Designing a nanobody against a Pedobacter DUF4123 protein

How does a binder cover greasy side chains when charged and polar groups lie right beside them? Burying hydrocarbon is generally favorable, but a polar group stripped of its water needs a new partner. That was the problem posed by a patch of strands and loop on our target, a DUF4123 domain-containing protein from Pedobacter.

The target sequence was: MIELDYFFPTPGGADRVIQLIQFELQEPWRLVEGDKLLGNIAKLRGEWRQVLGESLPAALVSGAGTFIDRQHYHALPAEIMARWPKLIEQVVMRSDSEFMVVCSAQVSFRTFEQIFSKYVVSLLQDEWPVTFRVYNHNFSEDFIFRAKGKKRKDYYGASLRW

The starting nanobody was: QVQLQESGGGLVQAGGSLRLSCAASGSTISDAVMGWYRQAPGKEREFVAAISSDGLTRYADSVKGRFTISRDNAKNTVYLQMNSLKPEDTAVYYCAVKNPGRPSYDYWGQGTQVTVSS

Predicted structure:
């Protein structure tokens, strides 16, 4: 279960506090305000859509969806470090779509390029394009690798859809 | 073409501090990796420190915690603050620049002598 607090801006007023709750991986997200379920959203064909509840403002659906996407990319440095703990010294998020990776001295940089470019895509959960600038241990070599994740399976295509 | 000029070297007693500067001319360095290398007599040139265009830093193990690399893109200059100097730090210190996507450092300075007396 993942629970996030999303602060939705309102015109001329205080932000609304919306809880975003996903009970199981790849299920729709519940939007809760106080003790009221406002509806559910899911990412379908790369776009965030409301899938349950009374019609919500488009800005709320898109804003909450973007916030959810950014939580994945904020966690991505730790996931990359965990995948290659002996090959990577550091991963830094520069922006939602830009990451810097520092390779260790323990592997040739050419070998690391082949490994990283082949397998990092498996850690991306979305078709949102990301850019990796990858350095060797002393910054004397670098390369840029642009990638995006595999297409998310539509939640409604599985036998467990709601 | 980039030209690099180091300054700030000199003689210092062990435990002392020096600040090296490297001014770049001919091109802006804001997108480049900047590095410091050193060479003692009879030894190969060795890595000391590097700073990326975004401010990430790397250090040789022998200087971690004692040396700090920084950059001032407005002045087109990179710095090396050297604290707690040891006789083993005696060398000619070279500044280098690496442009994005290049396989190695493109341009090197003439070097500045640092001598640490015991």
């Amino acid at each position: 279960m993942i629970e996030l607090d999303y602060f939705f801006p309102t015109p001329g007023g205080a932000d609304r506090v919306i809880q975003l709750i996903q009970f199981e991986l790849q299920e729709p997200w519940r939007l809760v305000e106080g003790d009221k379920l406002l509806g559910n959203i899911a990412k379908l064909r790369g776009e965030w859509r409301q899938v349950l509840g009374e019609s919500l403002p488009a800005a709320l659906v898109s804003g909450a969806g973007t916030f959810i996407d950014r939580q994945h990319y904020h966690a991505l440095p730790a996931e990359i470090m965990a995948r290659w703990p002996k090959l990577i010294e550091q991963v830094v998020m520069r922006s939602d779509s830009e990451f810097m990776v520092v390779c260790s001295a323990q592997v040739s940089f050419r070998t690391f390029e082949q490994i990283f470019s082949k397998y990092v895509v498996s850690l991306l959960q979305d078709e949102w394009p990301v850019t990796f600038r990858v350095y060797n241990h002393n910054f004397s070599e670098d390369f840029i690798f642009r990638a995006k994740g595999k297409k998310r399976k539509d939640y409604y295509g599985a036998s467990l859809r709601w | 073409q980039v030209q690099l000029q180091e300054s700030g070297g000199g003689l210092v007693q062990a435990g002392g501090s020096l600040r090296l500067s490297c001014a770049a001319s001919g091109s802006t360095i804001s997108d480049a990796v900047m590095g410091w290398y050193r060479q003692a007599p009879g030894k190969e040139r060795e890595f000391v420190a590097a700073i990326s265009s975004d401010g990430l830093t790397r250090y040789a193990d022998s200087v971690k915690g004692r040396f700090t690399i920084s950059r001032d893109n407005a002045k087109n200059t990179v710095y090396l603050q050297m604290n707690s100097l040891k006789p083993e730090d005696t060398a000619v210190y070279y500044c280098a620049v690496k442009n994005p996507g290049r396989p190695s450092y493109d341009y090197w300075g003439q070097g500045t002598q640092v001598t640490v007396s015991s």

Every structure and outcome here was computed, and none came from a measurement. Residues were numbered sequentially along each chain, without an antibody numbering scheme. At each step, a script made mutations in the best design so far, which we will call the parent.

1. Changing serine 104 to glycine, in the binder's CDR3 loop, was predicted to stabilize the complex. The serine had only brushed target Ser140, whereas the glycine made a backbone-to-backbone hydrogen bond with it. Glycine can adopt conformations that other residues find costly, which perhaps let the two main chains meet. This variant became the parent.

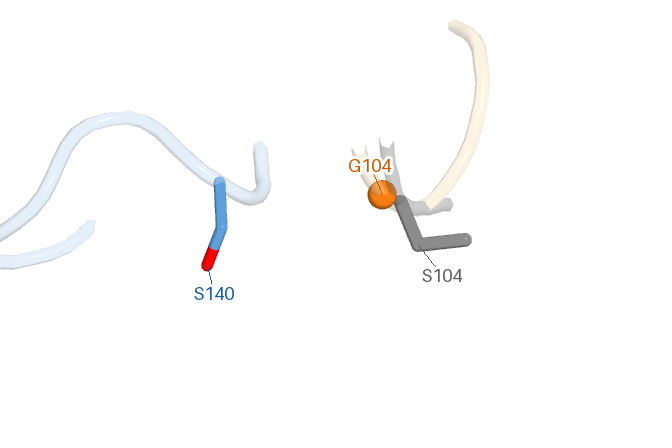
Serine 104 to glycine beside target Ser140, with the old side chain in gray, the new residue in orange and the target in blue. The close-ups each come from a single predicted structure, whose polar contacts are dashed; the discussion ignores those that don't recur across predictions.

2. Tyrosine 105 to glutamine, also in CDR3, was expected to reduce affinity. The tyrosine had rested against target Ser140 and hydrogen-bonded to the backbone of target Asn138, and without it the binder could not be placed reliably. Glutamine can form hydrogen bonds too, but probably lacked the ring's reach and flat surface. The parent stayed.

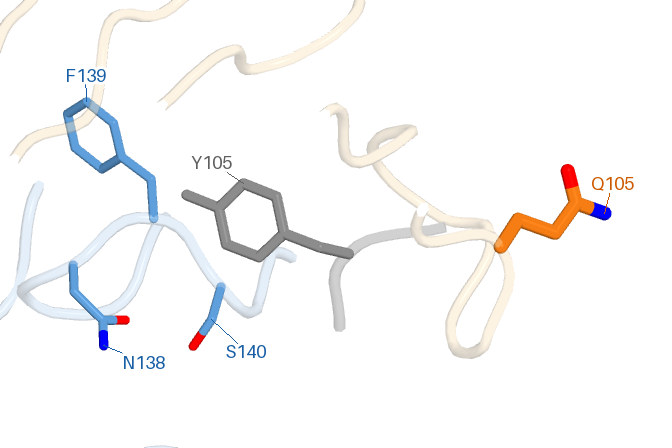
Tyrosine 105 to glutamine, overlaid on the parent's pose, with target Asn138, Phe139 and Ser140.

3. In CDR2, arginine 58 to leucine was predicted to destabilize the complex severely and was dropped. Arginine had formed a salt bridge with target Glu89, hydrogen-bonded to the backbone of target His137, and lain against target Val102 and Phe139. The variant had no dependable binding geometry. Leucine offers only hydrocarbon, so it plausibly left those polar groups without a partner.

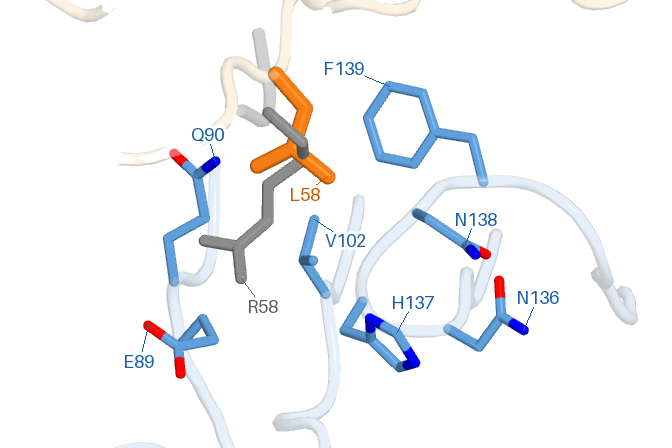
Arginine 58 to leucine among target Glu89, Val102, His137 and Phe139.

4. Two CDR3 mutations, proline 100 to leucine and proline 103 to histidine, were together expected to enhance affinity. Both prolines had hardly reached the target. Now the leucine leaned on target Arg133 and Tyr135, while the histidine touched and hydrogen-bonded to target Glu141. These gains apparently outweighed a lost contact between binder Leu56 and target Val92. Both mutations were kept, though neither could be credited alone.

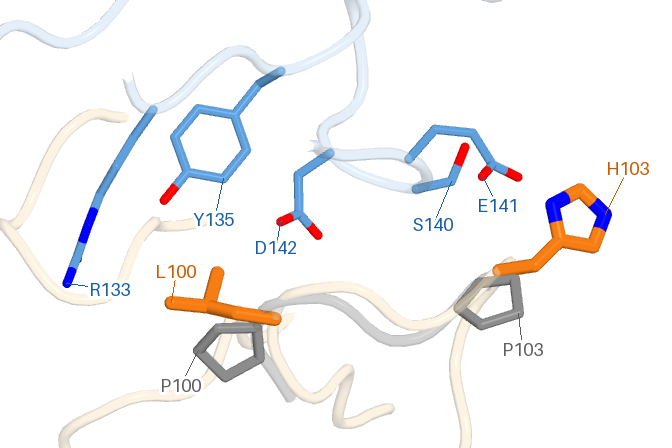
Proline 100 to leucine and proline 103 to histidine, with target Arg133, Tyr135 and Glu141.

5. This step combined alanine 50 to arginine, aspartate 54 to histidine, leucine 56 to phenylalanine and histidine 103 to tyrosine. The set was expected to reduce affinity sharply and was discarded. No convincing complex emerged. Arginine may have crowded target Phe139, where the small alanine had fitted, and the aspartate's salt bridge to target Arg94 was removed, but the effects could not be separated.

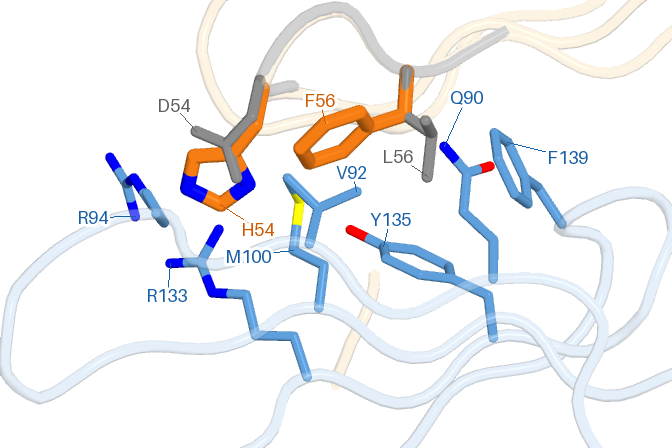
Leucine 56 to phenylalanine and aspartate 54 to histidine, overlaid on the parent's pose, near target Arg94, Met100 and Phe139.

6. Leucine 56 to arginine, lysine 98 to glutamate, arginine 102 to leucine and histidine 103 to serine were predicted to destabilize the complex greatly. The binder's placement became uncertain, and the parent stood. One suspect was the charge reversal, since the lysine had paired with target Asp142 and touched target Glu141, and both would tend to repel glutamate. The other mutations could also have contributed.

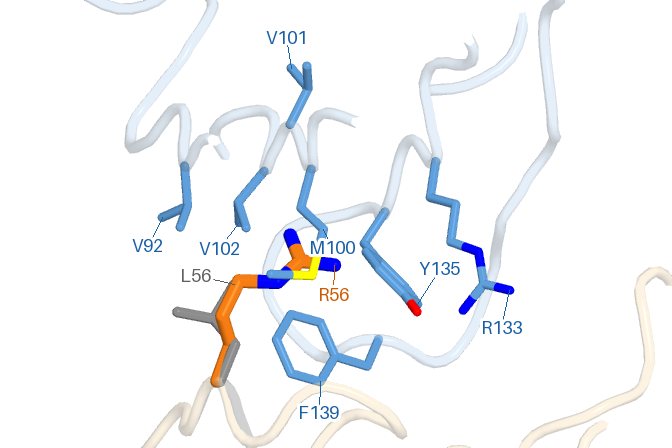
Leucine 56 to arginine, overlaid on the parent's pose, near target Val92, Met100 and Phe139.

7. Pairing isoleucine 51 to tyrosine with tyrosine 105 to threonine was expected to reduce affinity steeply, so neither was kept. The variant gave no trustworthy pose. The isoleucine had scarcely met target Phe139, whereas the original tyrosine had engaged target Asn138 and Ser140. Losing that ring was a likely cost, as in step 2, although added bulk at binder position 51 may have hurt too.

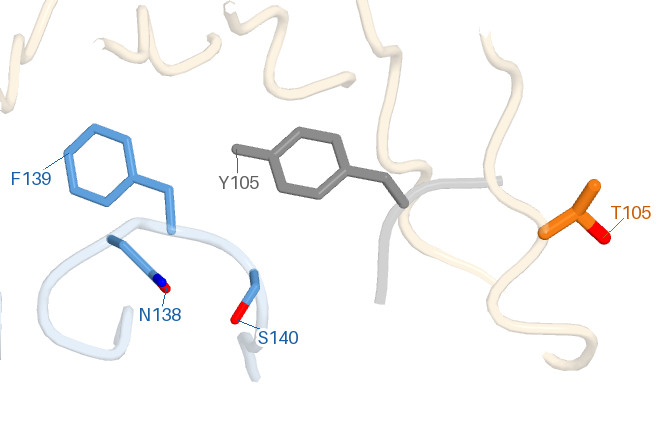
Tyrosine 105 to threonine, overlaid on the parent's pose, beside target Asn138, Phe139 and Ser140.

8. Arginine 58 to asparagine was predicted to stabilize the complex and was carried forward. The salt bridge gave way to hydrogen bonds with target Glu89 and Gln90, while contacts with the target's His137 backbone and Phe139 survived. Binder Leu56 gained target Val102 and Tyr135, and binder Phe47 reached target His137, though binder Lys98 left target Glu141. Set beside step 3, this suggested that the position needed hydrogen bonding more than charge, and that a shorter side chain let its neighbors settle in.

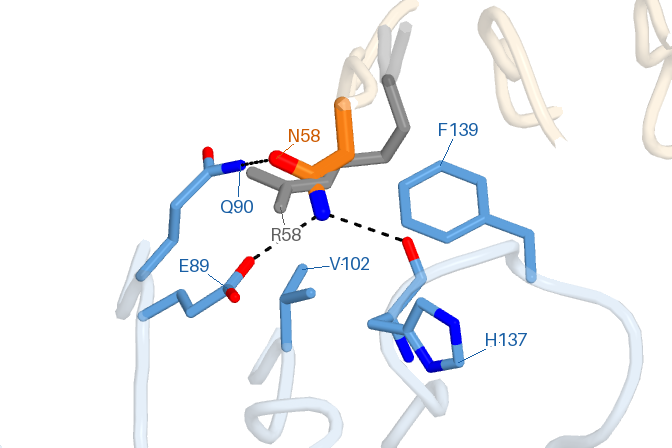
Arginine 58 to asparagine with target Glu89, Gln90, His137 and Phe139.

9. Serine 52 to glycine, leucine 56 to phenylalanine, glycine 101 to proline and glycine 104 to methionine came together and were predicted to destabilize the complex strongly. No reliable arrangement was found, and the parent remained. Its Gly101 and Gly104 had made backbone hydrogen bonds to target Asp142 and Ser140, respectively. The replacements may have distorted that loop, or the CDR2 mutations may have spoiled the fit around target Tyr135 and Phe139.

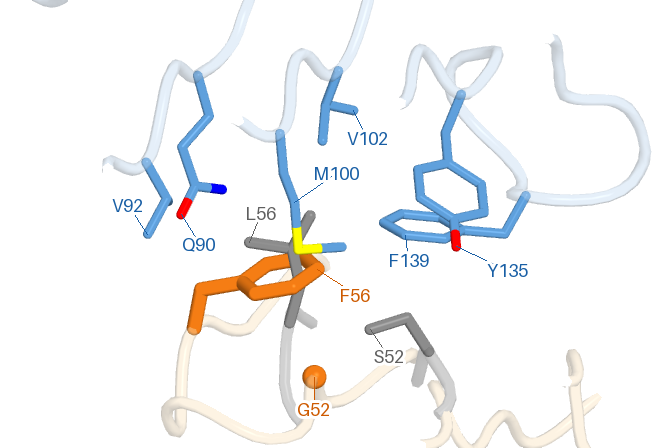
Leucine 56 to phenylalanine and serine 52 to glycine, near target Met100, Tyr135 and Phe139.

10. With serine 52 to asparagine and asparagine 58 to arginine, predicted affinity was essentially unchanged. The new Asn52 of the binder hydrogen-bonded to target Tyr135, and the arginine recovered its salt bridge to target Glu89, but the packing that binder Phe47 and Leu56 had gained in step 8 disappeared. Gains and losses may have cancelled, and the parent was retained.

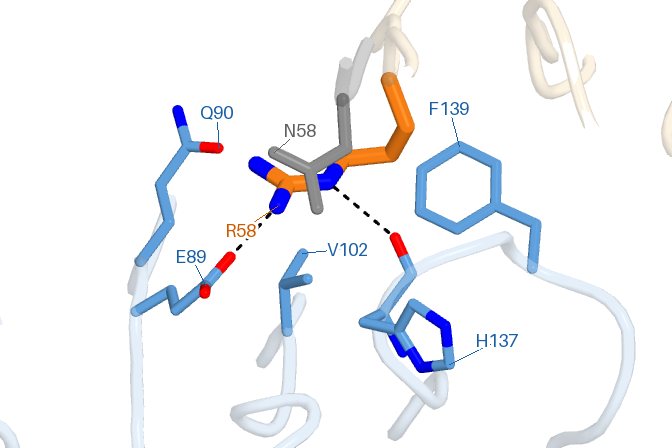
Asparagine 58 to arginine with target Glu89, Gln90, His137 and Phe139.

11. Mutating leucine 56 to asparagine was expected to reduce affinity. Leucine had nestled among the target's Val92, Met100, Val102, Tyr135 and Phe139. Asparagine kept only Met100 from that cluster and turned to hydrogen-bond with target Arg94, while binder Asp54 lost touch with target Met100. The new bond apparently could not repay the lost hydrophobic burial, so leucine stayed.

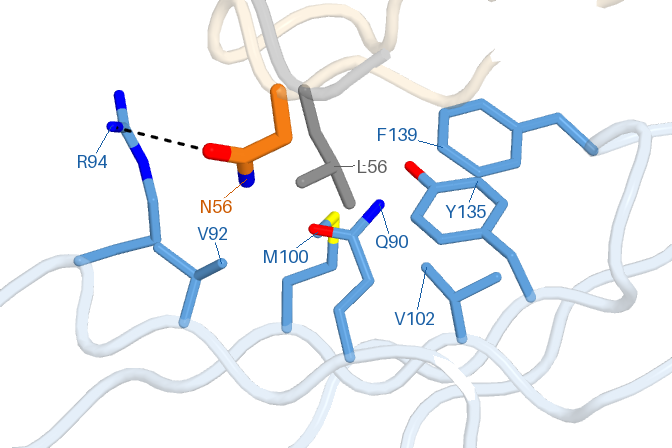
Leucine 56 to asparagine among target Val92, Arg94, Met100 and Phe139.

12. Serine 52 to asparagine, lysine 98 to arginine, leucine 100 to proline and glycine 101 to leucine were jointly expected to enhance affinity, giving a new parent. Arginine kept the salt bridge to target Asp142, touched target Glu141 and added hydrogen bonds to the backbone of target Phe139 and Ser140, as its branched, donor-rich tip allows. The asparagine hydrogen-bonded to target Tyr135. In exchange, binder positions 100 and 101 largely let go, binder His103 lost its hydrogen bond, and binder Asp61 approached the like-charged target Glu89. The new bonds plausibly outweighed these costs, but no mutation was isolated.

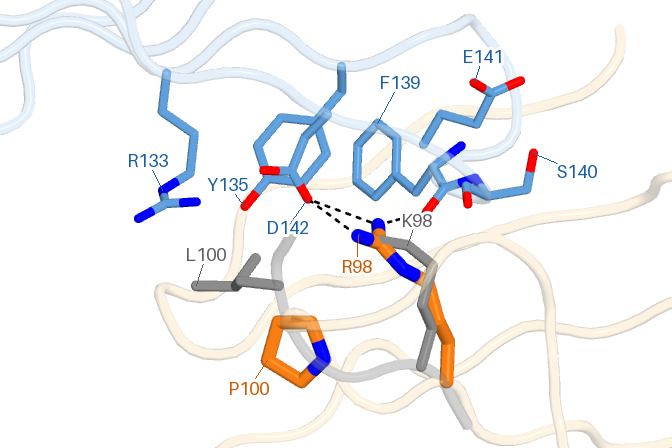
Lysine 98 to arginine and leucine 100 to proline, with target Tyr135, Phe139, Ser140 and Asp142.

13. Asparagine 52 to phenylalanine was predicted to destabilize the complex drastically and was rejected. Asparagine had fitted against target Tyr135 and Phe139 while hydrogen-bonding to the tyrosine, and the variant could not be positioned with confidence. Because serine had served here without that bond, excess bulk seemed the likelier cause.

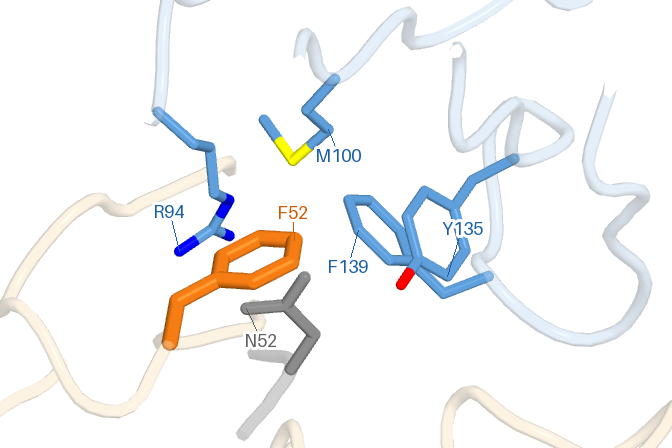
Asparagine 52 to phenylalanine near target Tyr135 and Phe139.

14. Changing aspartate 54 to tyrosine left the predicted stability about where it was. The salt bridge with target Arg94 vanished, but tyrosine still lay against that arginine and target Met100. Either the charge pair contributed little, or the ring's broad surface made up for it. The parent kept its aspartate.

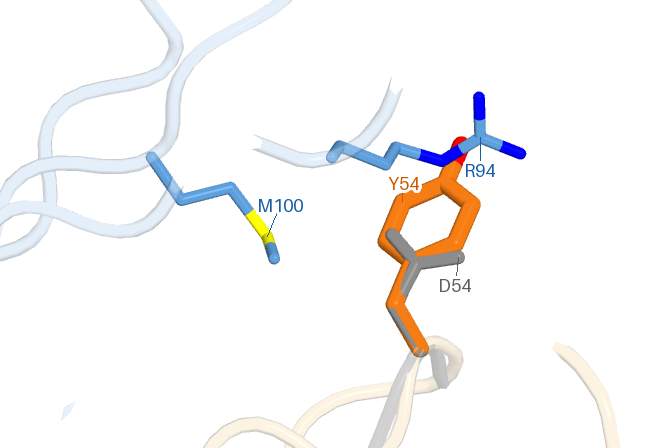
Aspartate 54 to tyrosine beside target Arg94 and Met100.

15. Leucine 56 to asparagine, now tried in the newer parent, was again expected to reduce affinity and was set aside. As before, asparagine hydrogen-bonded to target Arg94 and held only Met100 of the target's hydrophobic cluster. Seeing this in two backgrounds strengthened the case for a nonpolar side chain here.

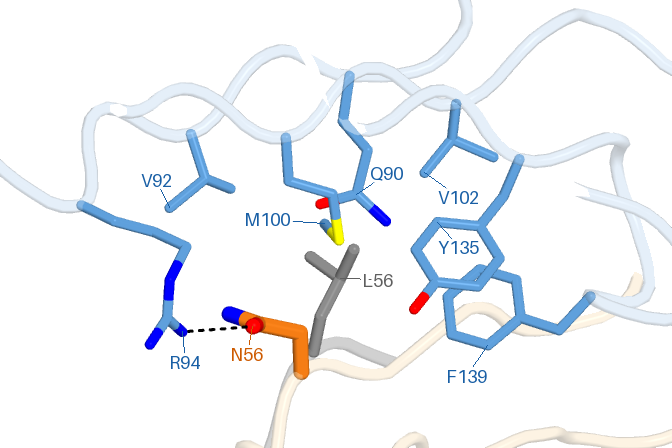
Leucine 56 to asparagine with target Arg94, Met100, Val102 and Tyr135.

16. For threonine 57 to alanine, in CDR2, no real change in affinity was predicted. Both residues hydrogen-bonded to target Gln90 through their backbone, which probably explained the tolerance. Binder Leu56 lost its contact with target Tyr135, and binder Asn58 its bond to target Glu89, without evident cost. Threonine was retained.

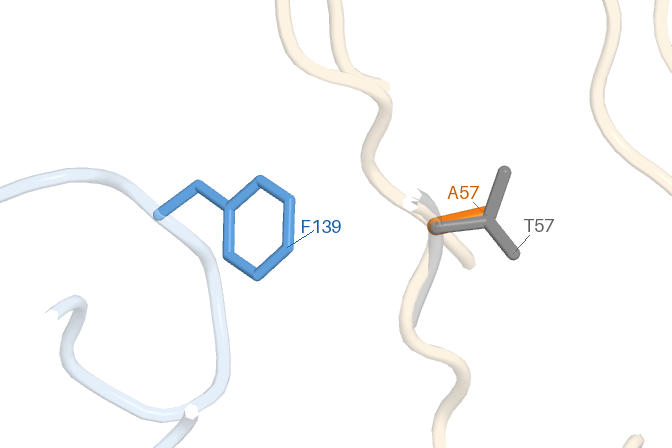
Threonine 57 to alanine with target Phe139.

17. Isoleucine 51 to valine was predicted to leave the complex about as stable as before, and the parent stood. Either CDR2 residue only grazed target Phe139, so trimming one carbon presumably removed little from the interface.

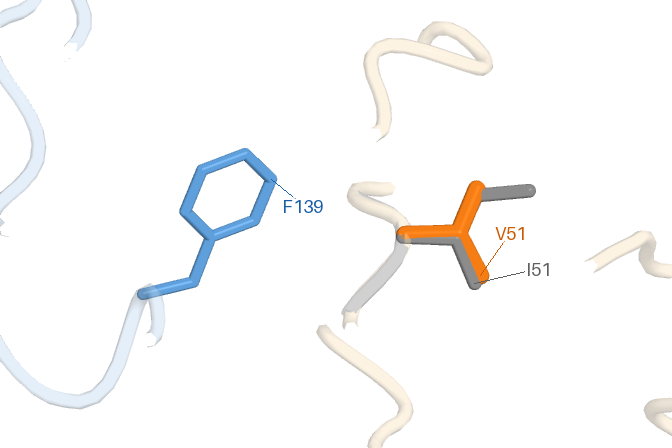
Isoleucine 51 to valine near target Phe139.

The best design overall came from step 12: QVQLQESGGGLVQAGGSLRLSCAASGSTISDAVMGWYRQAPGKEREFVAAINSDGLTNYADSVKGRFTISRDNAKNTVYLQMNSLKPEDTAVYYCAVRNPLRHGYDYWGQGTQVTVSS

It carried serine 52 to asparagine, arginine 58 to asparagine, lysine 98 to arginine, glycine 101 to leucine, proline 103 to histidine and serine 104 to glycine, with position 100 back at proline. Its interface was modelled with confidence, and together these mutations were expected to enhance affinity greatly over the start.

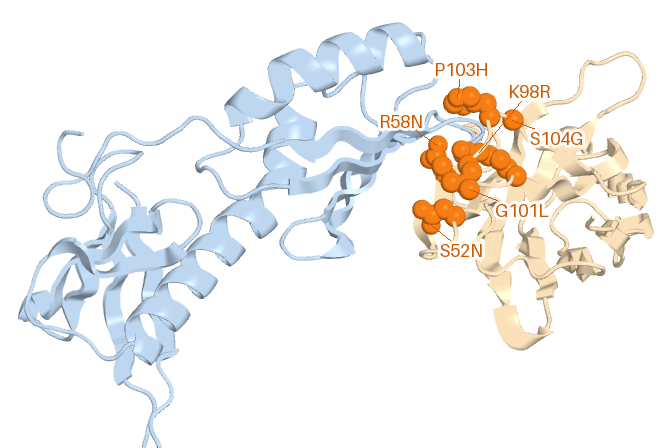
The final complex, with the target in pale blue, the binder in pale orange and side chains that differ from the start as orange spheres.

So what did this target want? The predictions favored a close fit around target Phe139, supplied by binder Val33, Ala50, Asn52, Leu56 and Asn58. They favored leucine at binder position 56 to cover the hydrophobic cluster, a compact polar residue at 52, and a hydrogen-bonding side chain at 58, where asparagine beat arginine in the direct comparison.

Along the target's stretch from Asn138 to Asp142, they favored hydrogen bonds to the backbone. The binder made these with glycine at 104, tyrosine at 105 and arginine at 98, whose positive charge also suited the acidic surface. There was more freedom at binder positions 51, 54 and 57, which accepted valine, tyrosine and alanine, respectively.

The predictions argued against asparagine at binder position 56, leucine at 58, a large ring at 52 and loss of the tyrosine at 105. Less certainly, because they appeared only in combinations, a negative charge at 98 and extra bulk at 50, 51, 56 or 104 were also things to avoid.